Substitutions in a minibinder against a molluscan gamma-glutamylcyclotransferase family protein

The target was a gamma-glutamylcyclotransferase family protein from Mollusca, or possibly one domain of it.

Target sequence: MTVQLERVFVYGTLKRGQPNHFVLENVTHGLAKFIGDATTALRYPLVVASQYNIPFLLPFEGKGNFISGEVYEVDEKMLKQLDEFELHPDVYKREKISVISNNNSFMSWCYILQRPKPKLLDLKLLDNYNNDNCAEEDKYNGDTEEDTFYPSEVMES

Starting binder sequence: MNFSEKFRRERLQYEAGKKVLKRLGGPEEIALYAIAFFQIVGAETPEEILARMKEFERLEREVEEEAKRTGRPLKEVLLERLEELERQ

The two are predicted to dock like this:
Amino acid sequence: MTVQLERVFVYGTLKRGQPNHFVLENVTHGLAKFIGDATTALRYPLVVASQYNIPFLLPFEGKGNFISGEVYEVDEKMLKQLDEFELHPDVYKREKISVISNNNSFMSWCYILQRPKPKLLDLKLLDNYNNDNCAEEDKYNGDTEEDTFYPSEVMES
Amino acid sequence: MNFSEKFRRERLQYEAGKKVLKRLGGPEEIALYAIAFFQIVGAETPEEILARMKEFERLEREVEEEAKRTGRPLKEVLLERLEELERQ
């Protein structure tokens, strides 16, 4: 097969029904096929942080919850699109993690915040991100006219 | 979480396509090609996208009519029409 396919686990705004799902559905940038609902095989802290109320998975394995999300199978073009969207490797680092879907365990790429400020662990630790269920002040706000994310809100320098 | 002009534009193009297909009762998977349509015709700003929405609507209706008449898959007819438009 001439097409190289990768699996990506998404837990935040890229999920179906969430604010940025259109990135996975943009056919001009490659292919993405929904594989199924999934859960991380290990615990991770998932928090909503920054002035834009962005969900961040933190790299502290064993802390927090088993995280609900979705797995997609993507081609190289779509993976590059996702890397661009997630500001990899400057903000999120793409890591292979173990996930469980339909009683099957496998490794999947996941975008994890690198060098997070330790204070983020003091925030509410989620098991499932859903923007629709957030209080108004906690709703995702990254689609404003302002197009600058300030990494120092969540990352150590 | 890239808030750049590129991703904002693509969101607008995609949502416009979904609105057209919802109004016509058409298959939502065709909305995936709305971004391609708007890029071909050069509609990037909200105003330009709005100005070209009726063209996408007309294209979708024509594709549905041709697909019904010929028995061809709607997606196949749509891609053919987009290729024709791109050559113009």
């Amino acid at each position: 097969m001439t097409v190289q396919l990768e699996r990506v686990f998404v837990y935040g705004t890229l999920k179906r029904g969430q604010p940025n799902h259109f990135v996975l559905e943009n056919v001009t940038h490659g292919l993405a096929k929904f594989i199924g609902d999934a859960t991380t095989a290990l615990r991770y802290p998932l928090v909503v942080a920054s002035q834009y109320n962005i969900p961040f998975l933190l790299p502290f394995e064993g802390k927090g919850n088993f995280i609900s999300g979705e797995v997609y199978e993507v081609d190289e073009k779509m993976l590059k699109q996702l890397d661009e969207f997630e500001l990899h490797p400057d903000v999120y680092k793409r890591e292979k993690i173990s996930v469980i879907s339909n009683n099957n365990s496998f490794m999947s790429w996941c975008y994890i915040l690198q060098r997070p400020k330790p204070k983020l662990l003091d925030l509410k630790l989620l098991d499932n991100y859903n923007n629709d269920n957030c209080a108004e002040e906690d709703k995702y706000n990254g689609d404003t006219e302002e197009d600058t994310f300030y990494p120092s809100e969540v990352m150590e320098s | 979480m890239n808030f750049s002009e590129k991703f904002r534009r693509e969101r607008l193009q995609y949502e416009a396509g979904k609105k057209v297909l919802k109004r016509l009762g058409g298959p939502e998977e065709i909305a995936l090609y709305a971004i391609a349509f708007f890029q071909i015709v050069g509609a990037e700003t909200p105003e330009e996208i709005l100005a070209r929405m009726k063209e996408f609507e007309r294209l979708e209706r024509e594709v549905e009519e041709e697909a019904k008449r010929t028995g061809r898959p709607l997606k196949e007819v749509l891609l053919e029409r987009l290729e024709e438009l791109e050559r113009q």

Every structure and every statement about binding here came from prediction, not measurement.

1. The first mutant combined F7R and E10K in helix 1 of the binder. F7 had rested against target V23, E84 and F85, while E10 had hydrogen-bonded to target N26 and H29. The pair scored below the starting design, which remained the incumbent. No reliable binding arrangement emerged. Placing a charge in a partly hydrophobic patch and reversing another nearby were both plausible causes.

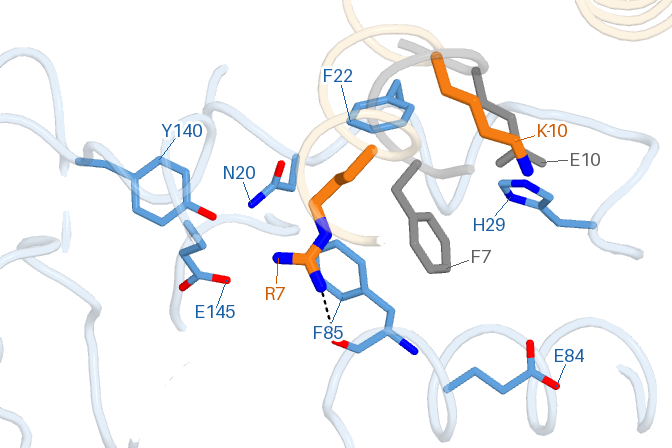
F7R and E10K near target F22, H29, E84 and F85, with old side chains in gray, new ones in orange and target residues in blue. The close-ups each come from a single predicted structure, whose polar contacts are dashed; only those that persist from model to model count as bonds in the text.

2. E10L was paired with Q39N in helix 2. E10 had bonded to target N26 and H29, whereas Q39 had only grazed target T28. The modelled interaction got weaker, and the binder could not be placed with confidence. Leucine's side chain cannot form hydrogen bonds, which may have mattered, although Q39N could have contributed.

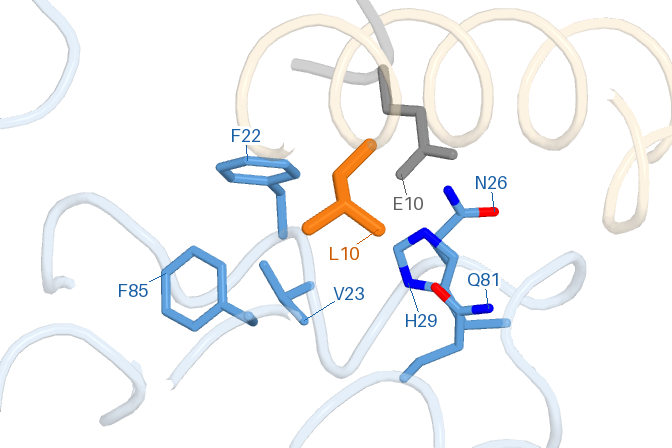
E10L among target F22, N26, H29 and Q81.

3. F7I and Y33W replaced the ring lying against target V23, E84 and F85 and the helix 2 tyrosine touching target V27. This mutant scored below the incumbent, with its position on the target unresolved. A branched isoleucine may have filled the ring's space poorly, or tryptophan may have been too bulky.

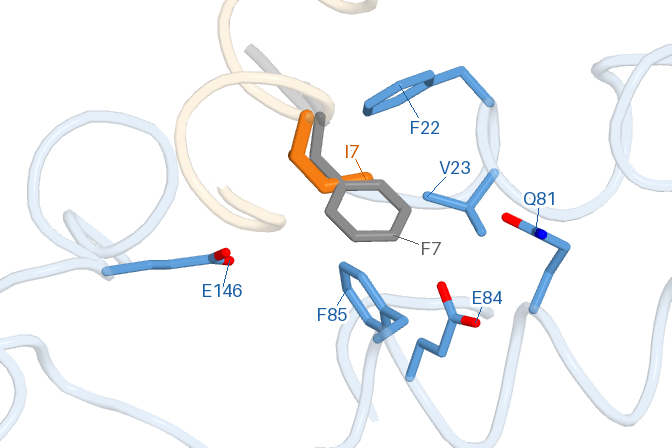
F7I beside target F22, V23, E84 and F85.

4. S4N changed a residue in the N-terminal loop that had no lasting target contact, and F7D changed the ring beside target V23, E84 and F85. The result was a weaker modelled interaction without a dependable pose. Aspartate offered little hydrophobic surface and might have repelled target E84, though its effect was not isolated.

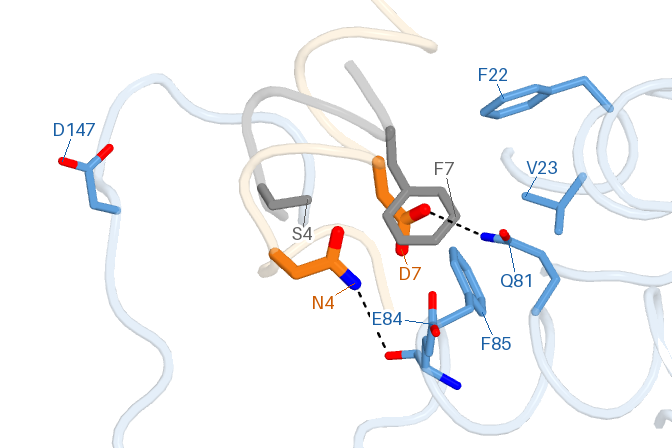
F7D and S4N with target V23, E84, F85 and D147.

5. F7D appeared again, now with S4K, replacing the same packed ring and the same unengaged serine. This combination also scored below the incumbent and gave no trustworthy complex. All the mutants lacking F7 had lost ground, which suggested that the site preferred phenylalanine, although each had carried a second substitution.

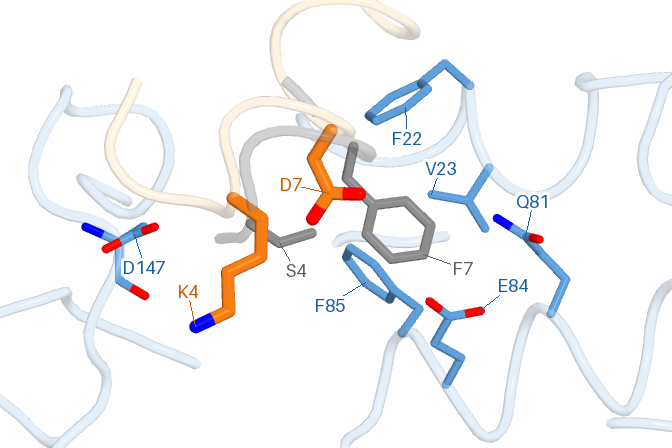
F7D and S4K, laid onto the incumbent's pose, near target V23, E84, F85 and D147.

6. F3P came together with E10T. In the N-terminal loop, F3 had lain against target Y52, G142 and D147, while E10 had bonded to target N26 and H29. The mutant scored about level with the incumbent and was not kept. The binder shifted, bringing P3 against target E84 and T10 against target F22, and Q39 gained a hydrogen bond to target N26. Binder M1 lost its packing with target I54 and V91 and its backbone hydrogen bond to target F85. The new contacts may have offset the lost ones.

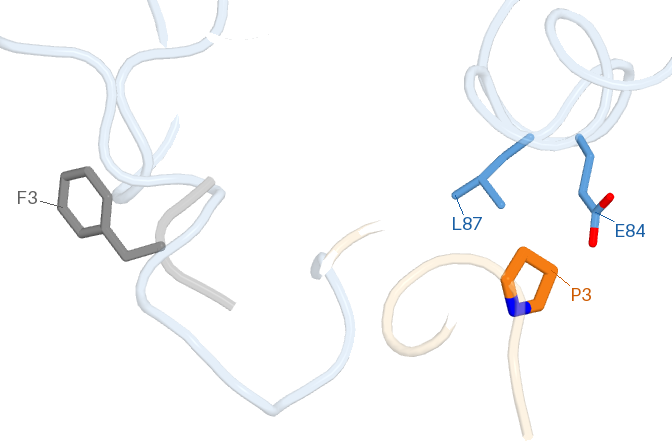
F3P near target E84 and L87, with the old binder laid onto the new pose.

7. Y33F alone removed the hydroxyl from the helix 2 ring that had touched target V27. The modelled interaction was essentially unchanged, and the incumbent stayed. F33 made no persistent target contact, so neither the hydroxyl nor that contact seemed to contribute much in this background.

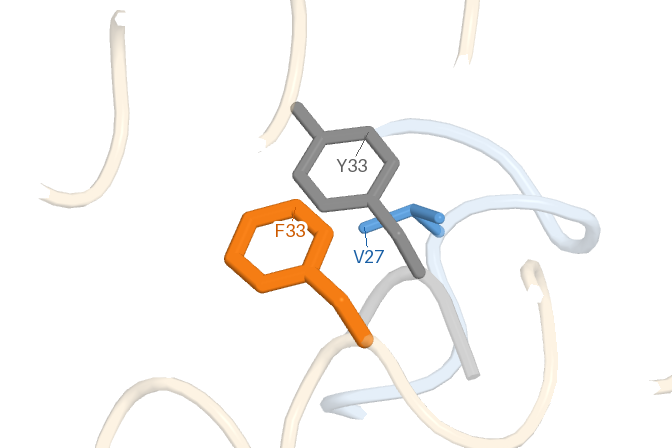
Y33F next to target V27.

8. E10L was combined with I35S in helix 2. Both original residues had met target N26, I35 through packing and E10 through a hydrogen bond, and E10 had also bonded to target H29. The mutant scored below the incumbent, and its placement was uncertain. The repeated decline with L10 hinted that leucine suited this polar spot poorly, but the loss of isoleucine's bulk was another candidate.

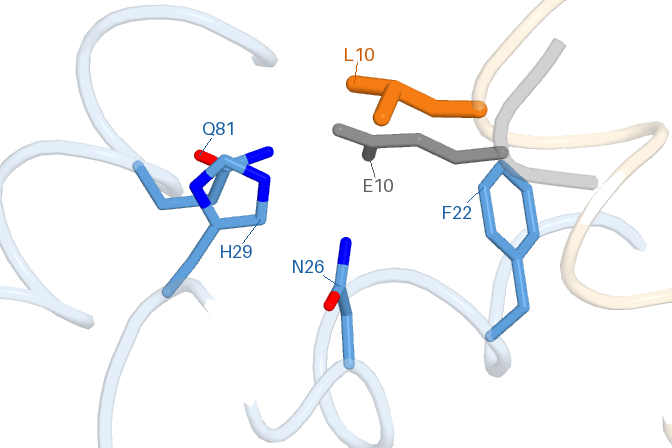
E10L, laid onto the incumbent's pose, with target F22, N26, H29 and Q81.

9. E55D shortened an acidic side chain in helix 3 that had made no regular contact with the target. The score hardly moved, and the substitution was dropped. D55 also stayed off the interface, consistent with the neutral result. Elsewhere, binder R11 gained a salt bridge to target D143, and binder L32 lost contact with target V27.

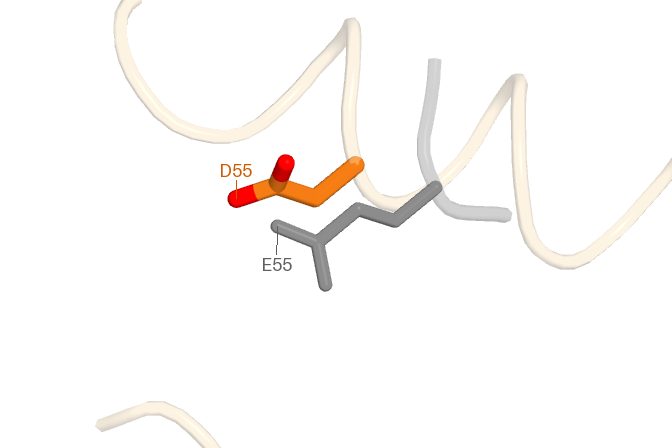
E55D, with no target residue close enough to be drawn.

10. Y14K replaced a helix 1 tyrosine that had packed against target F22 and E25 and hydrogen-bonded to the latter. With this single substitution, the modelled interaction got weaker. No convincing pose remained. Lysine could in principle have paired with target E25, so the decline suggested that an opposite charge could not make up for tyrosine's ring and hydroxyl.

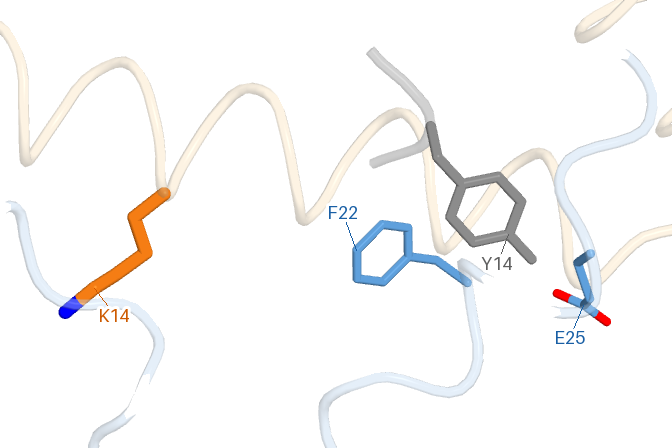
Y14K, laid onto the incumbent's pose, beside target F22 and E25.

11. S4D and Y33V altered the loop serine, which had no stable partner, and the ring touching target V27. The mutant roughly tied with the incumbent and was not carried forward. D4 sat near the like charge of target E84, V33 had no steady contact, and binder L32 left target V27. Meanwhile, binder R8 gained packing against target T144 and hydrogen bonds to the backbone of target E145 and D147, possibly balancing those costs.

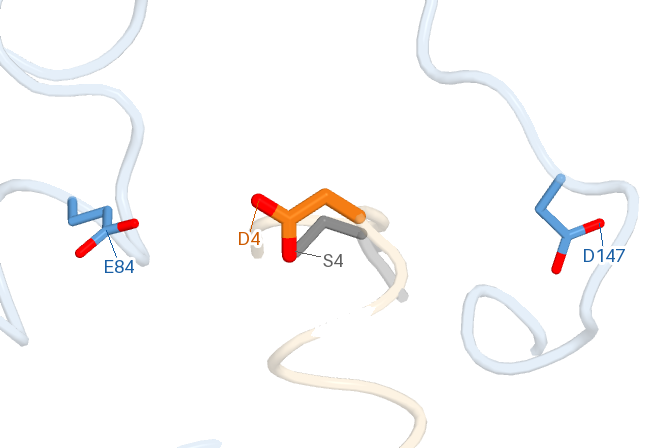
S4D with target E84 and D147.

12. G26I was made together with Y33F. Binder G26, in the loop between helices 1 and 2, had no consistent target contact, and Y33 had touched target V27. This mutant scored far above the incumbent and replaced it. I26 remained out of steady contact, while F33 packed against target V27. Binder Q39 gained a hydrogen bond to target N26, and binder L32 and I35 lost their contacts with target V27 and N26, respectively. Since Y33F alone had been neutral, the gain appeared to need G26I, either by itself or together with F33. The contacts did not explain its size, though replacing a flexible glycine might have steadied the loop.

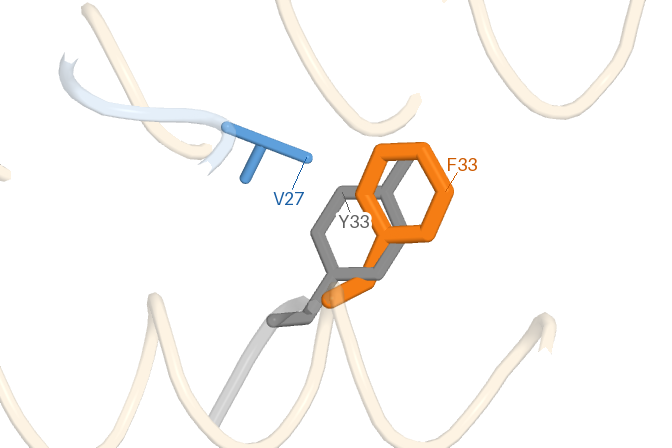
Y33F and the neighboring target residue V27.

13. R8D and F33V were introduced into the new incumbent, where R8 in helix 1 had hydrogen-bonded to the backbone of target T144 and F33 had leaned on target V27. The modelled interaction weakened. D8 lay close to the like-charged target D147, and V33 made no lasting contact, although binder R11 gained a salt bridge to target D143. Repulsion from this acidic loop was a reasonable explanation, particularly as V33 had been tolerated in mutant 11, but the two effects were not separated.

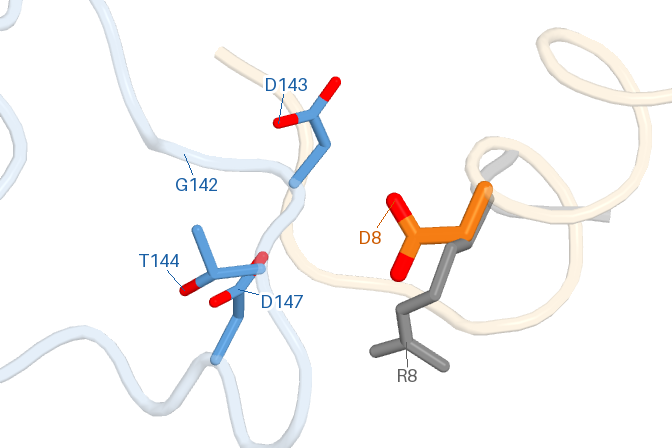
R8D near target G142, D143, T144 and D147.

14. F7M was paired with L32Y. In the incumbent, F7 had contacted target E84 and F85, and L32 in helix 2 had contacted target E25. The score fell far below the incumbent's, and the prediction settled on no clear pose. Flexible methionine may have been another poor stand-in for the ring at position 7, though the larger tyrosine could also have crowded the interface.

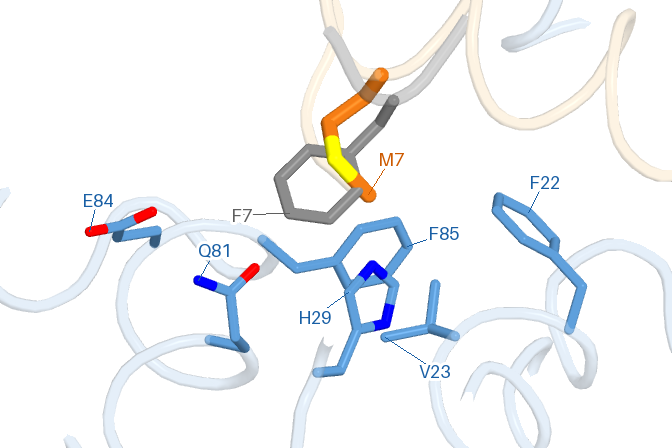
F7M among target F22, V23, H29, E84 and F85.

15. K6I and I40H changed one residue each in helices 1 and 2. K6 had formed a hydrogen bond with target Q81 and a salt bridge with target E84, while I40 had sat against target T28. The modelled interaction became much weaker, with no reliable geometry to inspect. Isoleucine could supply neither of lysine's polar interactions, a likely cost, and histidine may also have fitted poorly beside target T28.

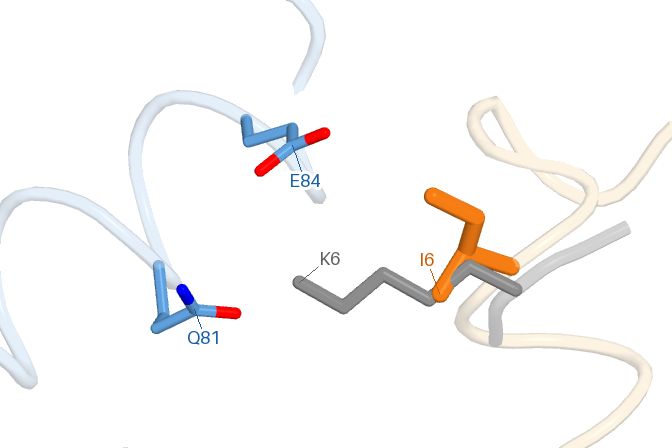
K6I beside target Q81 and E84.

16. E10D removed a methylene from the glutamate that now packed against target F22 and hydrogen-bonded to target H29. It scored below the incumbent. D10 kept both interactions, but binder F33 lost contact with target V27. The local contacts did not account for the decline; perhaps maintaining them with a shorter side chain disturbed the fit of helix 2.

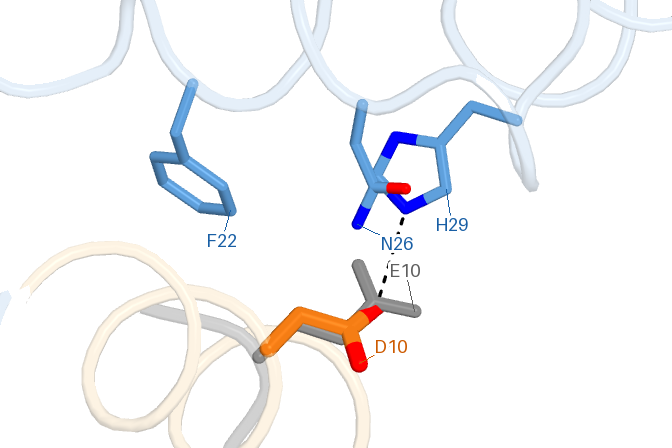
E10D with target F22, N26 and H29.

17. A36G removed a helix 2 methyl group that had only brushed target V27 and T28. The modelled interaction got stronger, and this mutant became the incumbent. G36 touched the same residues just as lightly, while binder Q39 gained a hydrogen bond to target T28. Glycine usually destabilizes a helix, but here its small size may have let helix 2 settle more favorably against the target.

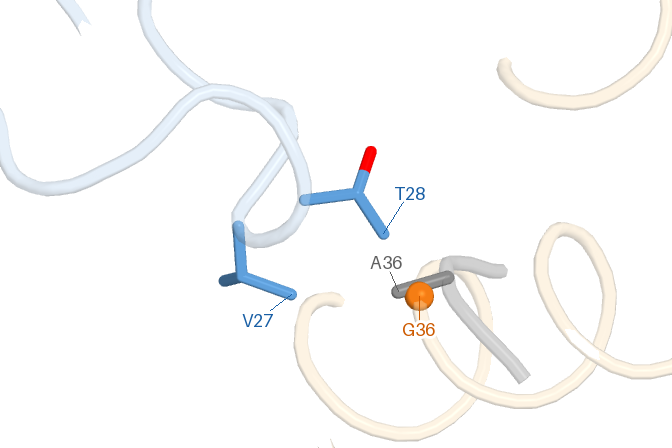
A36G opposite target V27 and T28.

18. A16V in helix 1 and P46E in helix 3 replaced residues that had no sustained contact with the target. Together they scored above the incumbent and were kept. Neither new side chain engaged the target, but binder F7 gained packing against target F22. An indirect effect on the binder's fold was possible, though the contacts gave no clear cause and neither substitution could be credited alone.

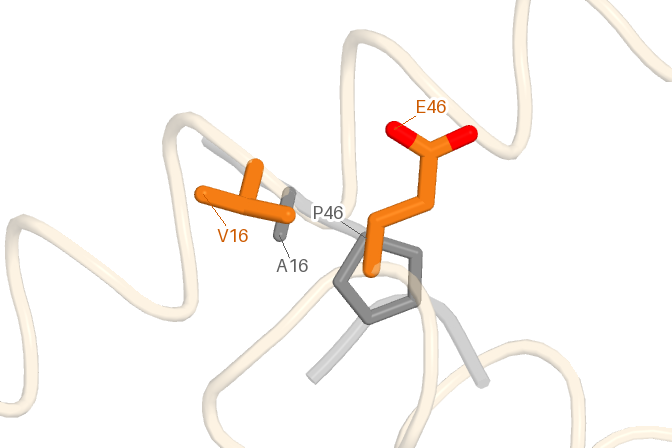
A16V and P46E, with no target residue near enough to be shown.

Mutant 18 was the best design overall. It carried A16V, G26I, Y33F, A36G and P46E, scored far above the starting design, and had a confidently predicted interface.

Final binder sequence: MNFSEKFRRERLQYEVGKKVLKRLGIPEEIALFAIGFFQIVGAETEEEILARMKEFERLEREVEEEAKRTGRPLKEVLLERLEELERQ

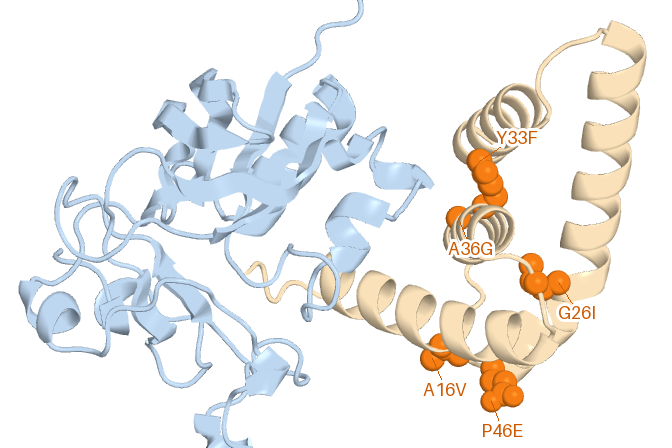
The whole final complex, with the target in pale blue, the binder in pale orange and the side chains that differ from the start as orange spheres.

The predictions favored an interface carried mainly by the binder's N-terminal loop and helix 1. Hydrophobic M1 lay against target I54, V91, Y92 and F149, and aromatic F3 against target Y52 and the loop around D147. Binder M1 and N2 also made backbone hydrogen bonds to target F85. Neither was substituted, and F3 was replaced without a net loss only in a shifted pose.

Along helix 1, the favored side chains were lysine at 6 for target Q81 and E84, phenylalanine at 7 for the patch around target F22 and F85, glutamate at 10 for target H29, and tyrosine at 14 for target F22 and E25. Binder R8 and R11 faced the target's acidic loop. Single substitutions supported the preferences at 10 and 14, although threonine at 10 was tolerated alongside F3P. The evidence at 6, 7 and 8 came only from pairs, and R11 went untested.

On helix 2, the best model placed binder L32, F33 and I40 against target E25, V27 and T28, with glycine at 36 and Q39 hydrogen-bonded to target T28. Away from the interface, the predictions favored I26 in the presence of F33, and V16 together with E46. They argued against giving up the rings at 7 and 14, shortening E10 or making it leucine or lysine, removing the positive charge at 6, and putting an acid at 8 beside target D147.